# Fitting a minibinder to a SnoaL-like domain

The surface this binder covers belongs to a SnoaL-like domain-containing protein from Alphaproteobacteria. It spans several loops, parts of strands and neighbouring helices, mixing nonpolar side chains with polar groups. The binder is a 74-residue miniprotein whose first helix lies across this surface.

Target sequence: MQTCSRKAQRPILSRMQTGRGYILMADRDSGLKCLNEFYRIFAAMELDEMAKIWSPLPDTFCHHPGWSPCVGPNAVMASWRNIMGQANQFSLTYEHLGDHHQGNLLMTTGREHLAGSPHDIVTTNLLRFEENAWKIFHHHSSPIFAATSNAQKEMLN

Starting binder: NVAEDEGKIPALVYLLAILLAPLGVEVIESHDADGNPVLDLYIRERGRTTKRSYSVDEAQELLERLERANARRQ

Here is the predicted structure of the unmutated complex.
């Protein structure tokens, strides 16, 4: 007889009441709002806002297409500064495919789409609720590789 | 000039990595023997990988060709 297993397996997010209302503690929807804000900031090339949404902790990583890994918050922010300095050609949108939420951690998977291109970029983001806010602490974007045809190689010349 | 070319590299690597991956080409930032920045393109064919190095100017021209080709498909 199964009597209680379904109830015991569902996480319950809680609120903490404050003088200004409730503080949402690590719920999925607030984490997803943080992710959407990250892509708004990226699309808008707002470097100062990008610095605020990334975790300042040492276990912070970023993997950009074509780059060596960026390890630590200083390297991560240097990477955004460098990319955004020449990013007038970026028109990027995010398509959410799914997420996994457990406690103070949120993993998301999706696609990034460069406008005017049929080429999809797959992305994984890790977010962590730190003190009173969700932060990005891992970003990985990778293009999808295909086999090169002889006709396609002529574009390289 | 060299300073202007260095400033273009981060975005060139980013964009070309995205646009060349469907062609089976990986892009890595590097430097030639004289210390000038180049983009190394690794081209996969039937289990073999060859490398072609592009100057910043050549990489910019390649980006423009790829962008034109994508616009025709739109």
């Amino acid at each position: 007889m199964q009597t209680c297993s379904r109830k015991a397996q569902r996480p319950i997010l809680s609120r903490m009441q404050t003088g200004r209302g409730y503080i949402l503690m690590a719920d999925r929807d607030s984490g997803l709002k943080c992710l959407n804000e990250f892509y708004r900031i990226f699309a808008a090339m707002e470097l100062d806002e990008m610095a605020k949404i990334w975790s300042p902790l040492p276990d912070t990583f970023c993997h950009h297409p074509g780059w060596s890994p960026c390890v630590g918050p200083n390297a991560v922010m240097a990477s955004w500064r460098n990319i955004m300095g020449q990013a007038n050609q970026f028109s990027l949108t995010y398509e959410h495919l799914g997420d996994h939420h457990q406690g103070n951690l949120l993993m998301t998977t999706g696609r990034e789409h460069l406008a005017g291109s049929p080429h999809d970029i797959v992305t994984t983001n890790l977010l962590r609720f730190e003190e009173n806010a969700w932060k990005i602490f891992h970003h990985h974007s990778s293009p999808i590789f295909a086999a090169t045809s002889n006709a396609q190689k002529e574009m390289l010349n | 000039n060299v300073a202007e070319d260095e400033g273009k590299i981060p975005a060139l690597v980013y964009l070309l990595a995205i646009l060349l991956a469907p062609l089976g080409v990986e892009v890595i930032e590097s430097h030639d023997a004289d210390g000038n920045p180049v983009l190394d393109l690794y081209i996969r064919e039937r289990g073999r990988t060859t490398k072609r190095s592009y100057s910043v100017d050549e990489a910019q021209e390649l980006l423009e060709r790829l962008e034109r080709a994508n616009a025709r498909r739109q």

Every structure and binding outcome here comes from prediction, with nothing measured. In each round, a script mutates the best design so far, called the parent.

## The first helix and the target's loops

Problem: Round 1 changes A to L at position 21 and P to W at 22, ending the first helix, and N to L at 70 in the second. What happens?

Solution: The set is predicted to impair binding severely and is dropped. The parent's A21 rests against target P143 and F145, and its P22 against H119, while N70 only grazes the target. The variant cannot be placed reliably, perhaps because the helix end lacks room for larger side chains.

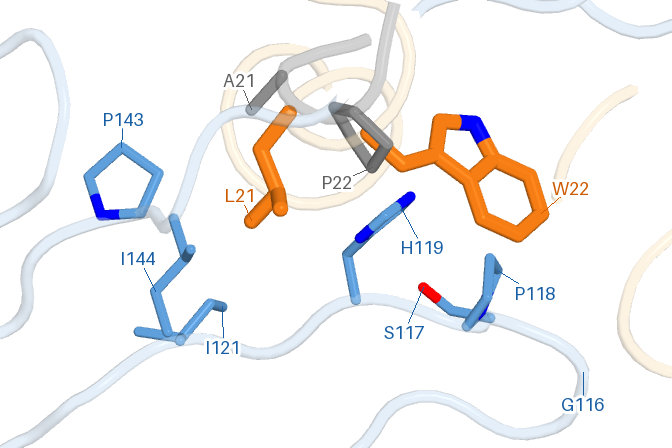
P to W at 22 and A to L at 21 near target H119 and P143, with old side chains gray, new ones orange and target residues blue. Throughout, dashed lines are the polar contacts of just the one model drawn; the discussion ignores those that don't recur across predictions.

Problem: Round 2 changes L to Y at position 15 and A to Y at 17, both mid-helix. How do they fare?

Solution: The pair is expected to enhance affinity and becomes the parent. Where L15 touched target F90, Y15 also reaches N88 and L114. Y17 keeps alanine's contact with target P65 and adds G66 and P143. Flat rings suit proline and glycine surfaces, and the wider coverage plausibly outweighs contacts lost at binder A21, though neither tyrosine is tested alone.

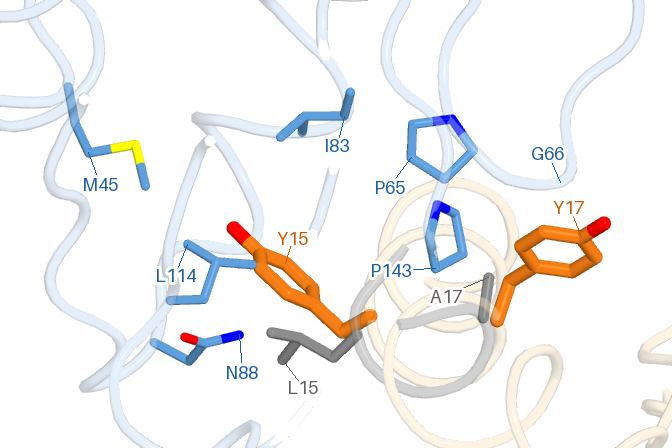
L to Y at 15 and A to Y at 17, with target P65, G66, N88, L114 and P143.

Problem: What comes of round 3, with Y to P at position 14, Y to F at 17 and P to K at 22?

Solution: The calculation strongly disfavors it, and the parent stays. Binder Y14 normally lies against target H64, P65 and I83. Proline removes that aromatic ring and can break a helix, which may explain why no dependable complex emerges.

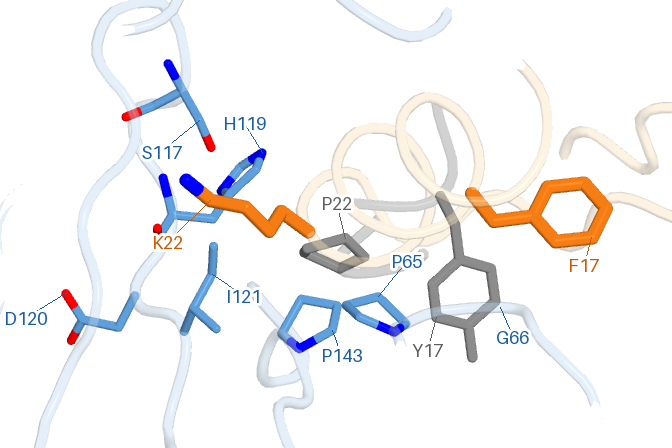
P to K at 22 and Y to F at 17, overlaid on the parent's pose near target P65, H119 and P143.

Problem: Round 4 tries Y to I at position 14, Y to W at 17 and, in the second helix, E to M at 67. What follows?

Solution: Affinity is expected to fall sharply, so none is kept. In the parent, both tyrosines touch target P65, and E67 touches F90. The variant's placement is uncertain, but branched isoleucine and bulky tryptophan may fit poorly around that proline.

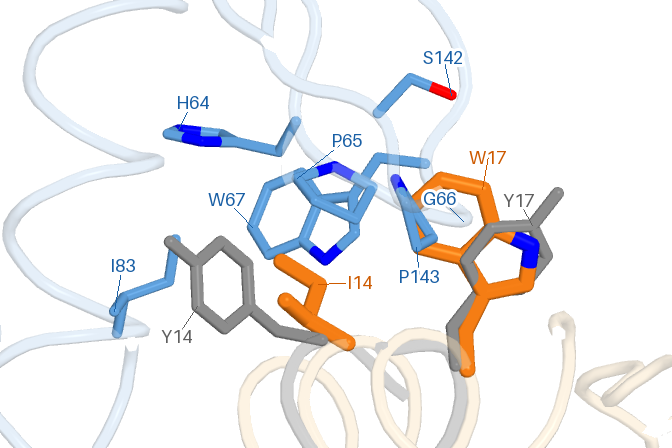
Y to I at 14 and Y to W at 17, overlaid on the parent's pose beside target H64, P65 and I83.

Problem: How does the first helix take round 5, with Y to L at position 15, I to P at 18 and L to H at 19?

Solution: Predicted binding is greatly impaired, and the parent stands. Its I18 meets target P65, L114 and I121, and its L19 meets S117. No clear arrangement replaces these contacts. Proline may distort the helix just as position 15 gives up its ring.

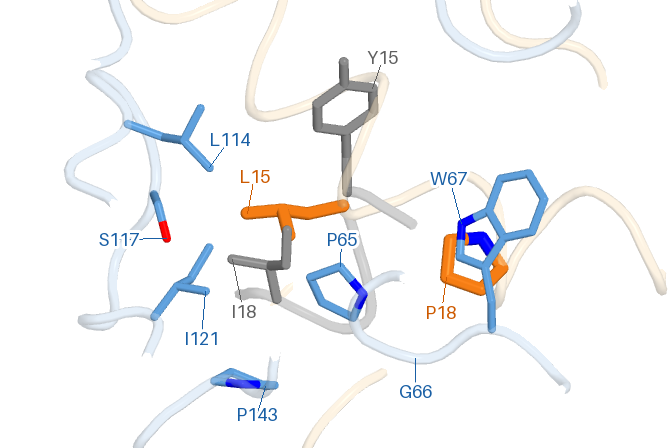
Y to L at 15 and I to P at 18, with target P65, L114 and I121.

Problem: Round 6 changes L to A at position 19, A to V at 21 and P to I at 22. How does the helix end respond?

Solution: The variant is heavily disfavored by the calculation and discarded, with no reliable fit. The parent's P22 nestles among target H119, P143, I144 and F145, with a backbone hydrogen bond to A146. Branched residues may disturb this turn, while alanine shortens the reach toward target S117.

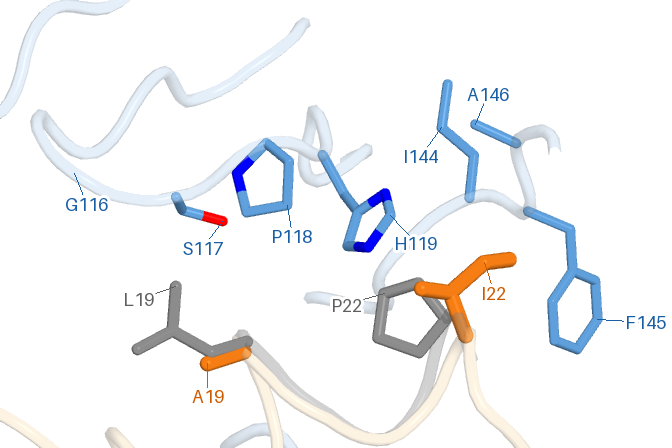
P to I at 22 and L to A at 19, with target S117, H119 and F145.

Problem: What about round 7, with Y to N at position 14 and G to W at 24, in the loop after the helix?

Solution: The pair is expected to reduce affinity greatly and is set aside. The binder's position becomes doubtful. Small, polar asparagine probably cannot replace a ring against target P65 and I83, and tryptophan may strain a loop where glycine only brushed target F145.

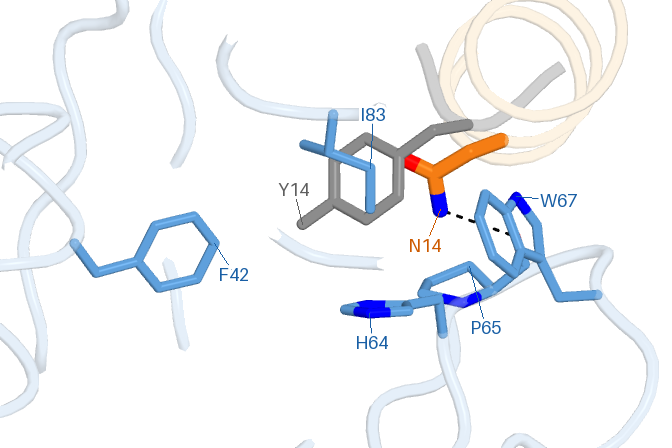
Y to N at 14, with target F42, H64, P65 and I83.

## The central patch and the target's terminal helix

Problem: Round 8 changes Y to F at position 14, I to F at 43 in the second strand, and Q to R at 60 in the second helix. What results?

Solution: The set is predicted to improve binding and becomes the parent. F14 retains target H64, P65 and I83 and adds F42, suggesting that this largely nonpolar patch suits a ring without a hydroxyl. F43 keeps target L156 and adds Q152. Position 60 makes no lasting contact before or after, so the phenylalanines are the likelier contributors.

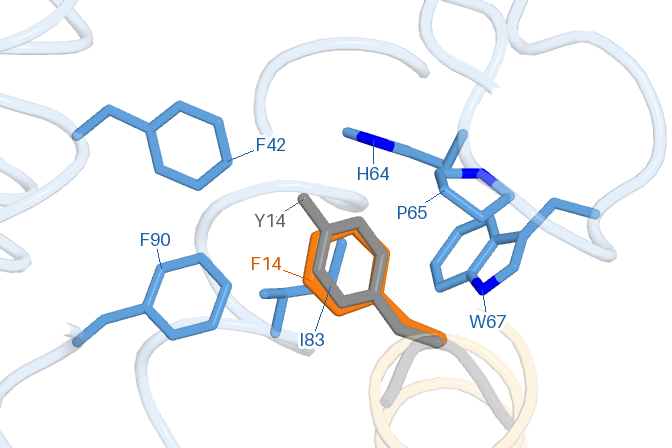
Y to F at 14, with target F42, H64, P65 and I83.

Problem: Round 9 brings Y to V at position 15, V to Y at loop position 25 and F to N at 43. Where does that lead?

Solution: The calculation strongly disfavors it, and the parent remains. Y15 touched target M45, I83, A87 and F90 and hydrogen-bonded to the I83 backbone, whereas valine keeps only F90. N43 lets go of target Q152 and L156. The binder shifts, and Y25's new contacts with target K153 and L156 apparently cannot compensate.

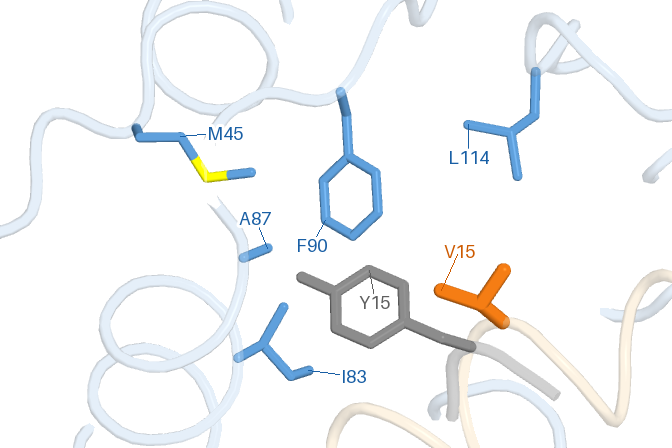
Y to V at 15, with target M45, I83, A87 and F90.

Problem: What is the effect of round 10, with F to M at position 43, R to F at 52 in the third strand, and R to E at 73 in the tail?

Solution: It is expected to reduce affinity and is not kept. M43 trades target Q152 and L156 for K153, and E73 loses arginine's contact with target G116. F52 gains packing on target L156 and N157, but binder F14 and Y15 lose theirs on F42 and I83. Changes at the edge may therefore loosen the centre.

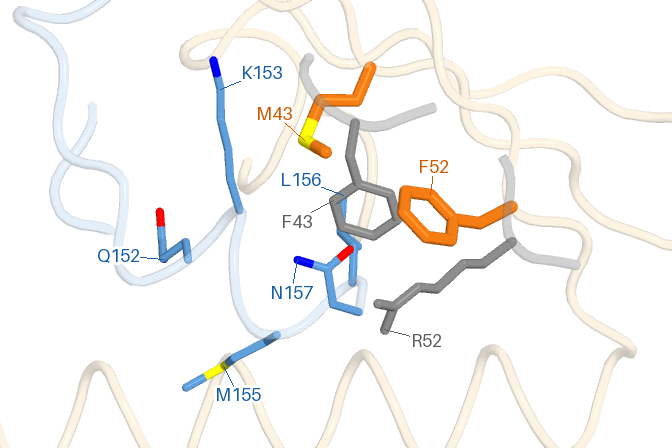
F to M at 43 and R to F at 52, with target Q152, K153, L156 and N157.

## Along the first helix

Problem: Round 11 changes P to A at position 10 and A to G at 11, early in the helix, and Q to R at 74 in the tail. How does it compare?

Solution: It is favored by the calculation and becomes the parent. A10 keeps target W67 but loses N82, G11 only skims N82 and Q86, and R74 drops target A115. These losses do not explain the gain. Smaller residues may let the binder resettle, since its L12 and R60 now reach target Q86 and its P22 meets F145.

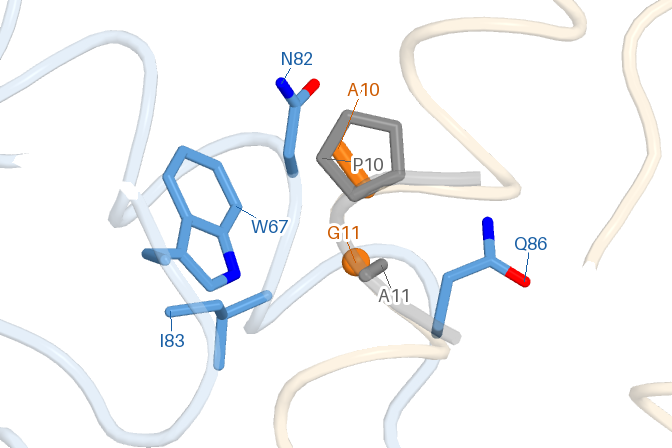
A to G at 11 and P to A at 10, with target W67, N82 and Q86.

Problem: Round 12 tries Y to P at position 17, P to G at 22 and E to Q at 67. What happens?

Solution: Predicted binding suffers badly, so the parent holds. Its Y17 and P22 both touch target P143, and its E67 hydrogen-bonds to N88. The variant has no trustworthy placement, plausibly because proline disrupts the helix while glycine loosens its end.

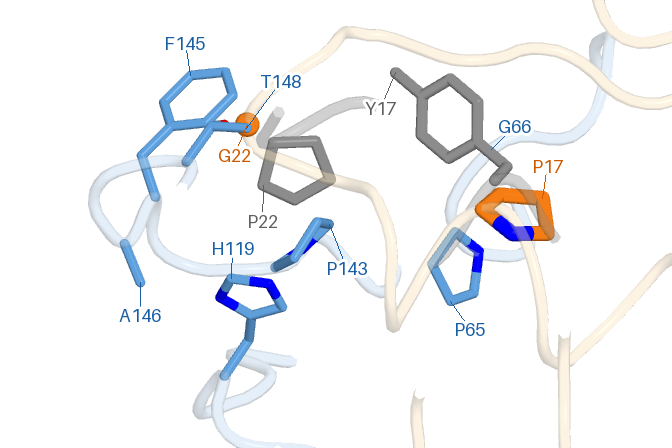
P to G at 22 and Y to P at 17, with target P65, H119, P143 and F145.

Problem: How does round 13 fare, with L to Y at position 12, F to W at 14 and L to Q at 20?

Solution: It is expected to reduce affinity steeply and is dropped, its contacts unresolved. The parent's L12 and L20 lean on target Q86 and L156, respectively. Tryptophan may overfill the space by target F42, and polar glutamine may be a poor partner for L156.

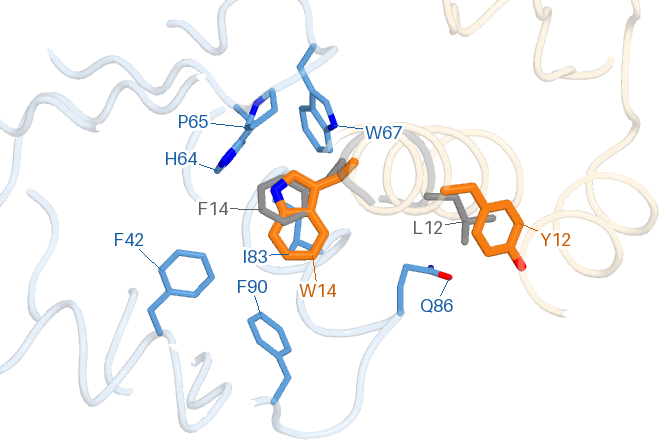
F to W at 14 and L to Y at 12, with target F42, H64, I83 and Q86.

Problem: Round 14 changes F to M at position 14, I to K at 18 and R to Y at 60. What follows?

Solution: The calculation strongly disfavors the set, leaving the parent in place. No convincing complex forms. Lysine would put a charge where I18 meets nonpolar target P65 and I121. The ring against target F42 and the arginine bonded to Q86 also disappear.

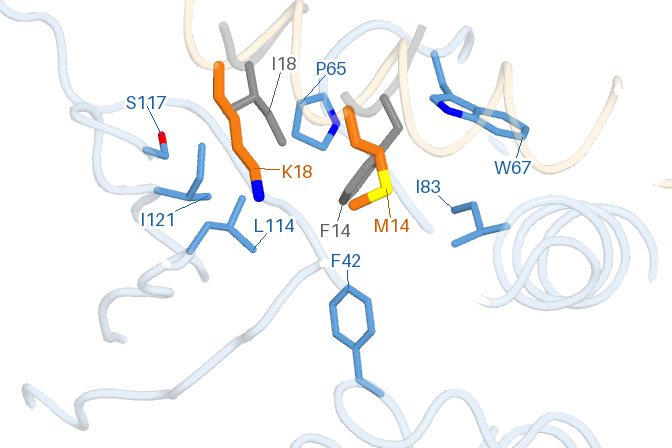
I to K at 18 and F to M at 14, with target F42, P65 and I121.

Problem: What does round 15 do, with F to Y at position 14 and Y to A at both 15 and 17?

Solution: It is predicted to impair binding severely and is discarded without a settled fit. Earlier parents accommodate Y14, so suspicion falls on the alanines. They remove the rings covering target I83, Q86, A87 and F90 on one side and P65, G66 and P143 on the other.

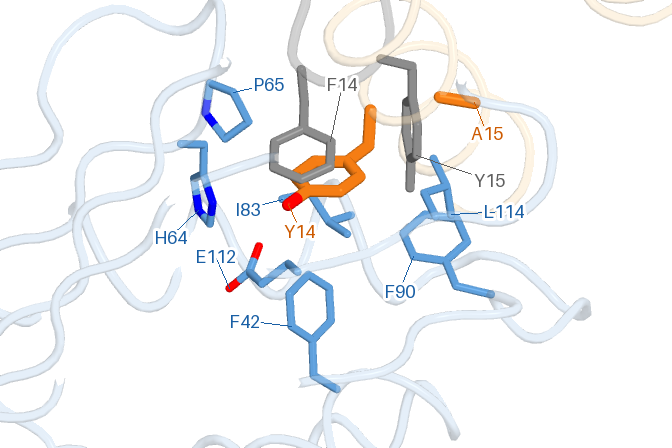
F to Y at 14 and Y to A at 15, with target F42, I83 and F90.

Problem: Round 16 combines F to V at position 14, Y to N at 15 and E to Q at 67. What is the result?

Solution: Expected affinity drops greatly, and the parent continues. Its F14 and Y15 both contact target I83, while E67 bonds to N88. The variant's contacts are uncertain, but valine and asparagine are probably too short to replace the rings.

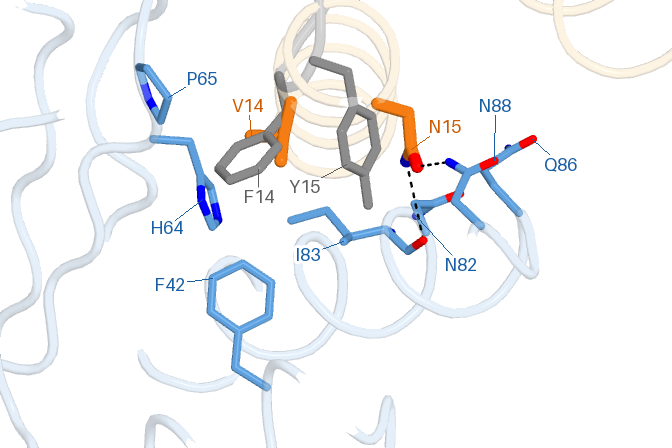
Y to N at 15 and F to V at 14, with target F42, I83, Q86 and N88.

## The rim of the interface

Problem: How does round 17 compare, with F to L at position 43 and, in the second helix, R to Y at 65 and E to D at 67?

Solution: Predicted binding is essentially unchanged, and the parent is retained. L43 still touches target L156, D67 still hydrogen-bonds to target N88, and position 65 stays marginal. Similar chemistry seems sufficient at 43 and 67.

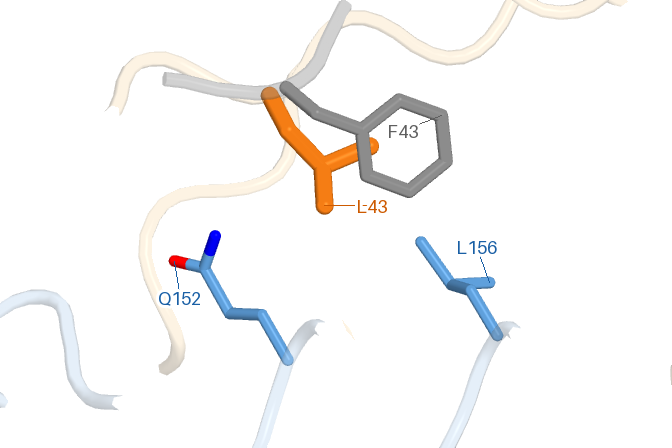
F to L at 43, with target Q152 and L156.

Problem: Round 18 changes I to D at position 18, P to K at 22 and L to H at 66 in the second helix. What comes of it?

Solution: The calculation heavily disfavors it, so nothing carries forward. The original residues cover nonpolar target side chains, including I121, F145 and M155, respectively. Burying charged or polar groups costs them their contact with water, which may be why no credible placement appears.

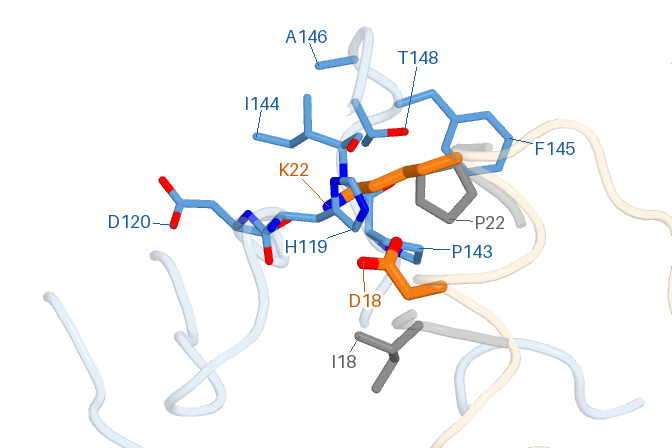
I to D at 18 and P to K at 22, overlaid on the parent's pose near target H119, P143 and F145.

Problem: Round 19 changes L to F at positions 12 and 20, and L to M at 23, all in the first helix. How do they fare?

Solution: They are predicted to impair binding greatly, and the parent stays. Its L12 touches target Q86, L20 touches L156, and L23 touches T148 and Q152. The variant cannot be positioned with confidence. All the replacements are nonpolar, so shape is a possible cause.

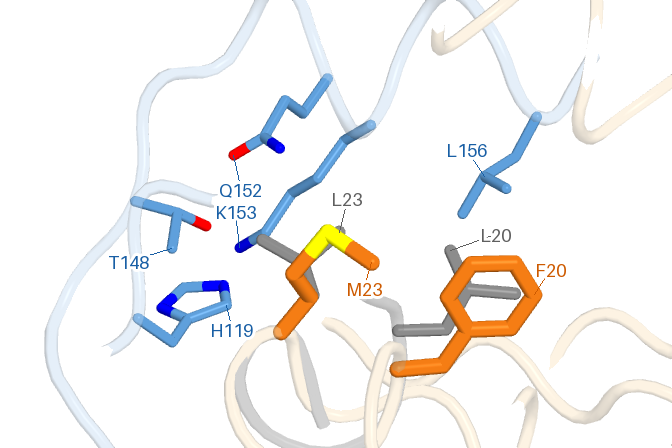
L to M at 23 and L to F at 20, overlaid on the parent's pose near target T148, Q152 and L156.

## What this target wants

The best design is the one from round 11, which also carries the mutations of rounds 2 and 8. It is predicted to bind far better than the start, with a confidently modelled interface.

Final binder: NVAEDEGKIAGLVFYLYILLAPLGVEVIESHDADGNPVLDLYFRERGRTTKRSYSVDEARELLERLERANARRR

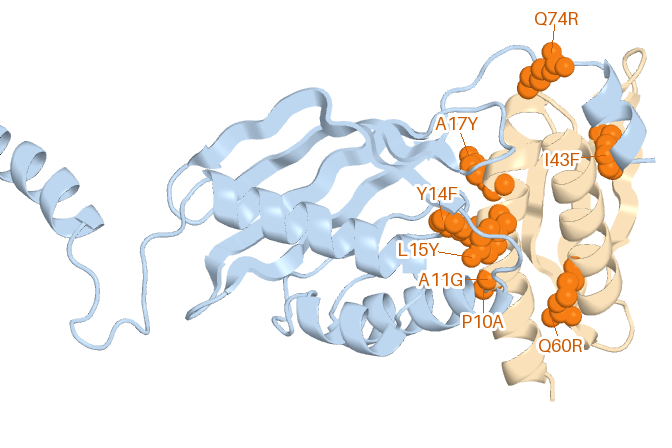
The whole final complex, with the target pale blue, the binder pale orange and side chains that differ from the start as orange spheres.

The predictions favor an intact first helix with an aromatic centre: F14 against target F42, H64, P65 and I83, Y15 reaching F90 and the I83 backbone, and Y17 across P65, G66 and P143. They also favor keeping nonpolar I18, compact P22 and the surrounding leucines, with small residues accepted at 10 and 11. At the rim, they allow F or L at 43 against target L156, and E or D at 67 beside target N88.

The calculation disfavors sets that put proline mid-helix, strip the central rings, add charge at 18 or 22, or add bulk at 20 through 22. Because every round combines mutations, these preferences for individual positions remain inferences.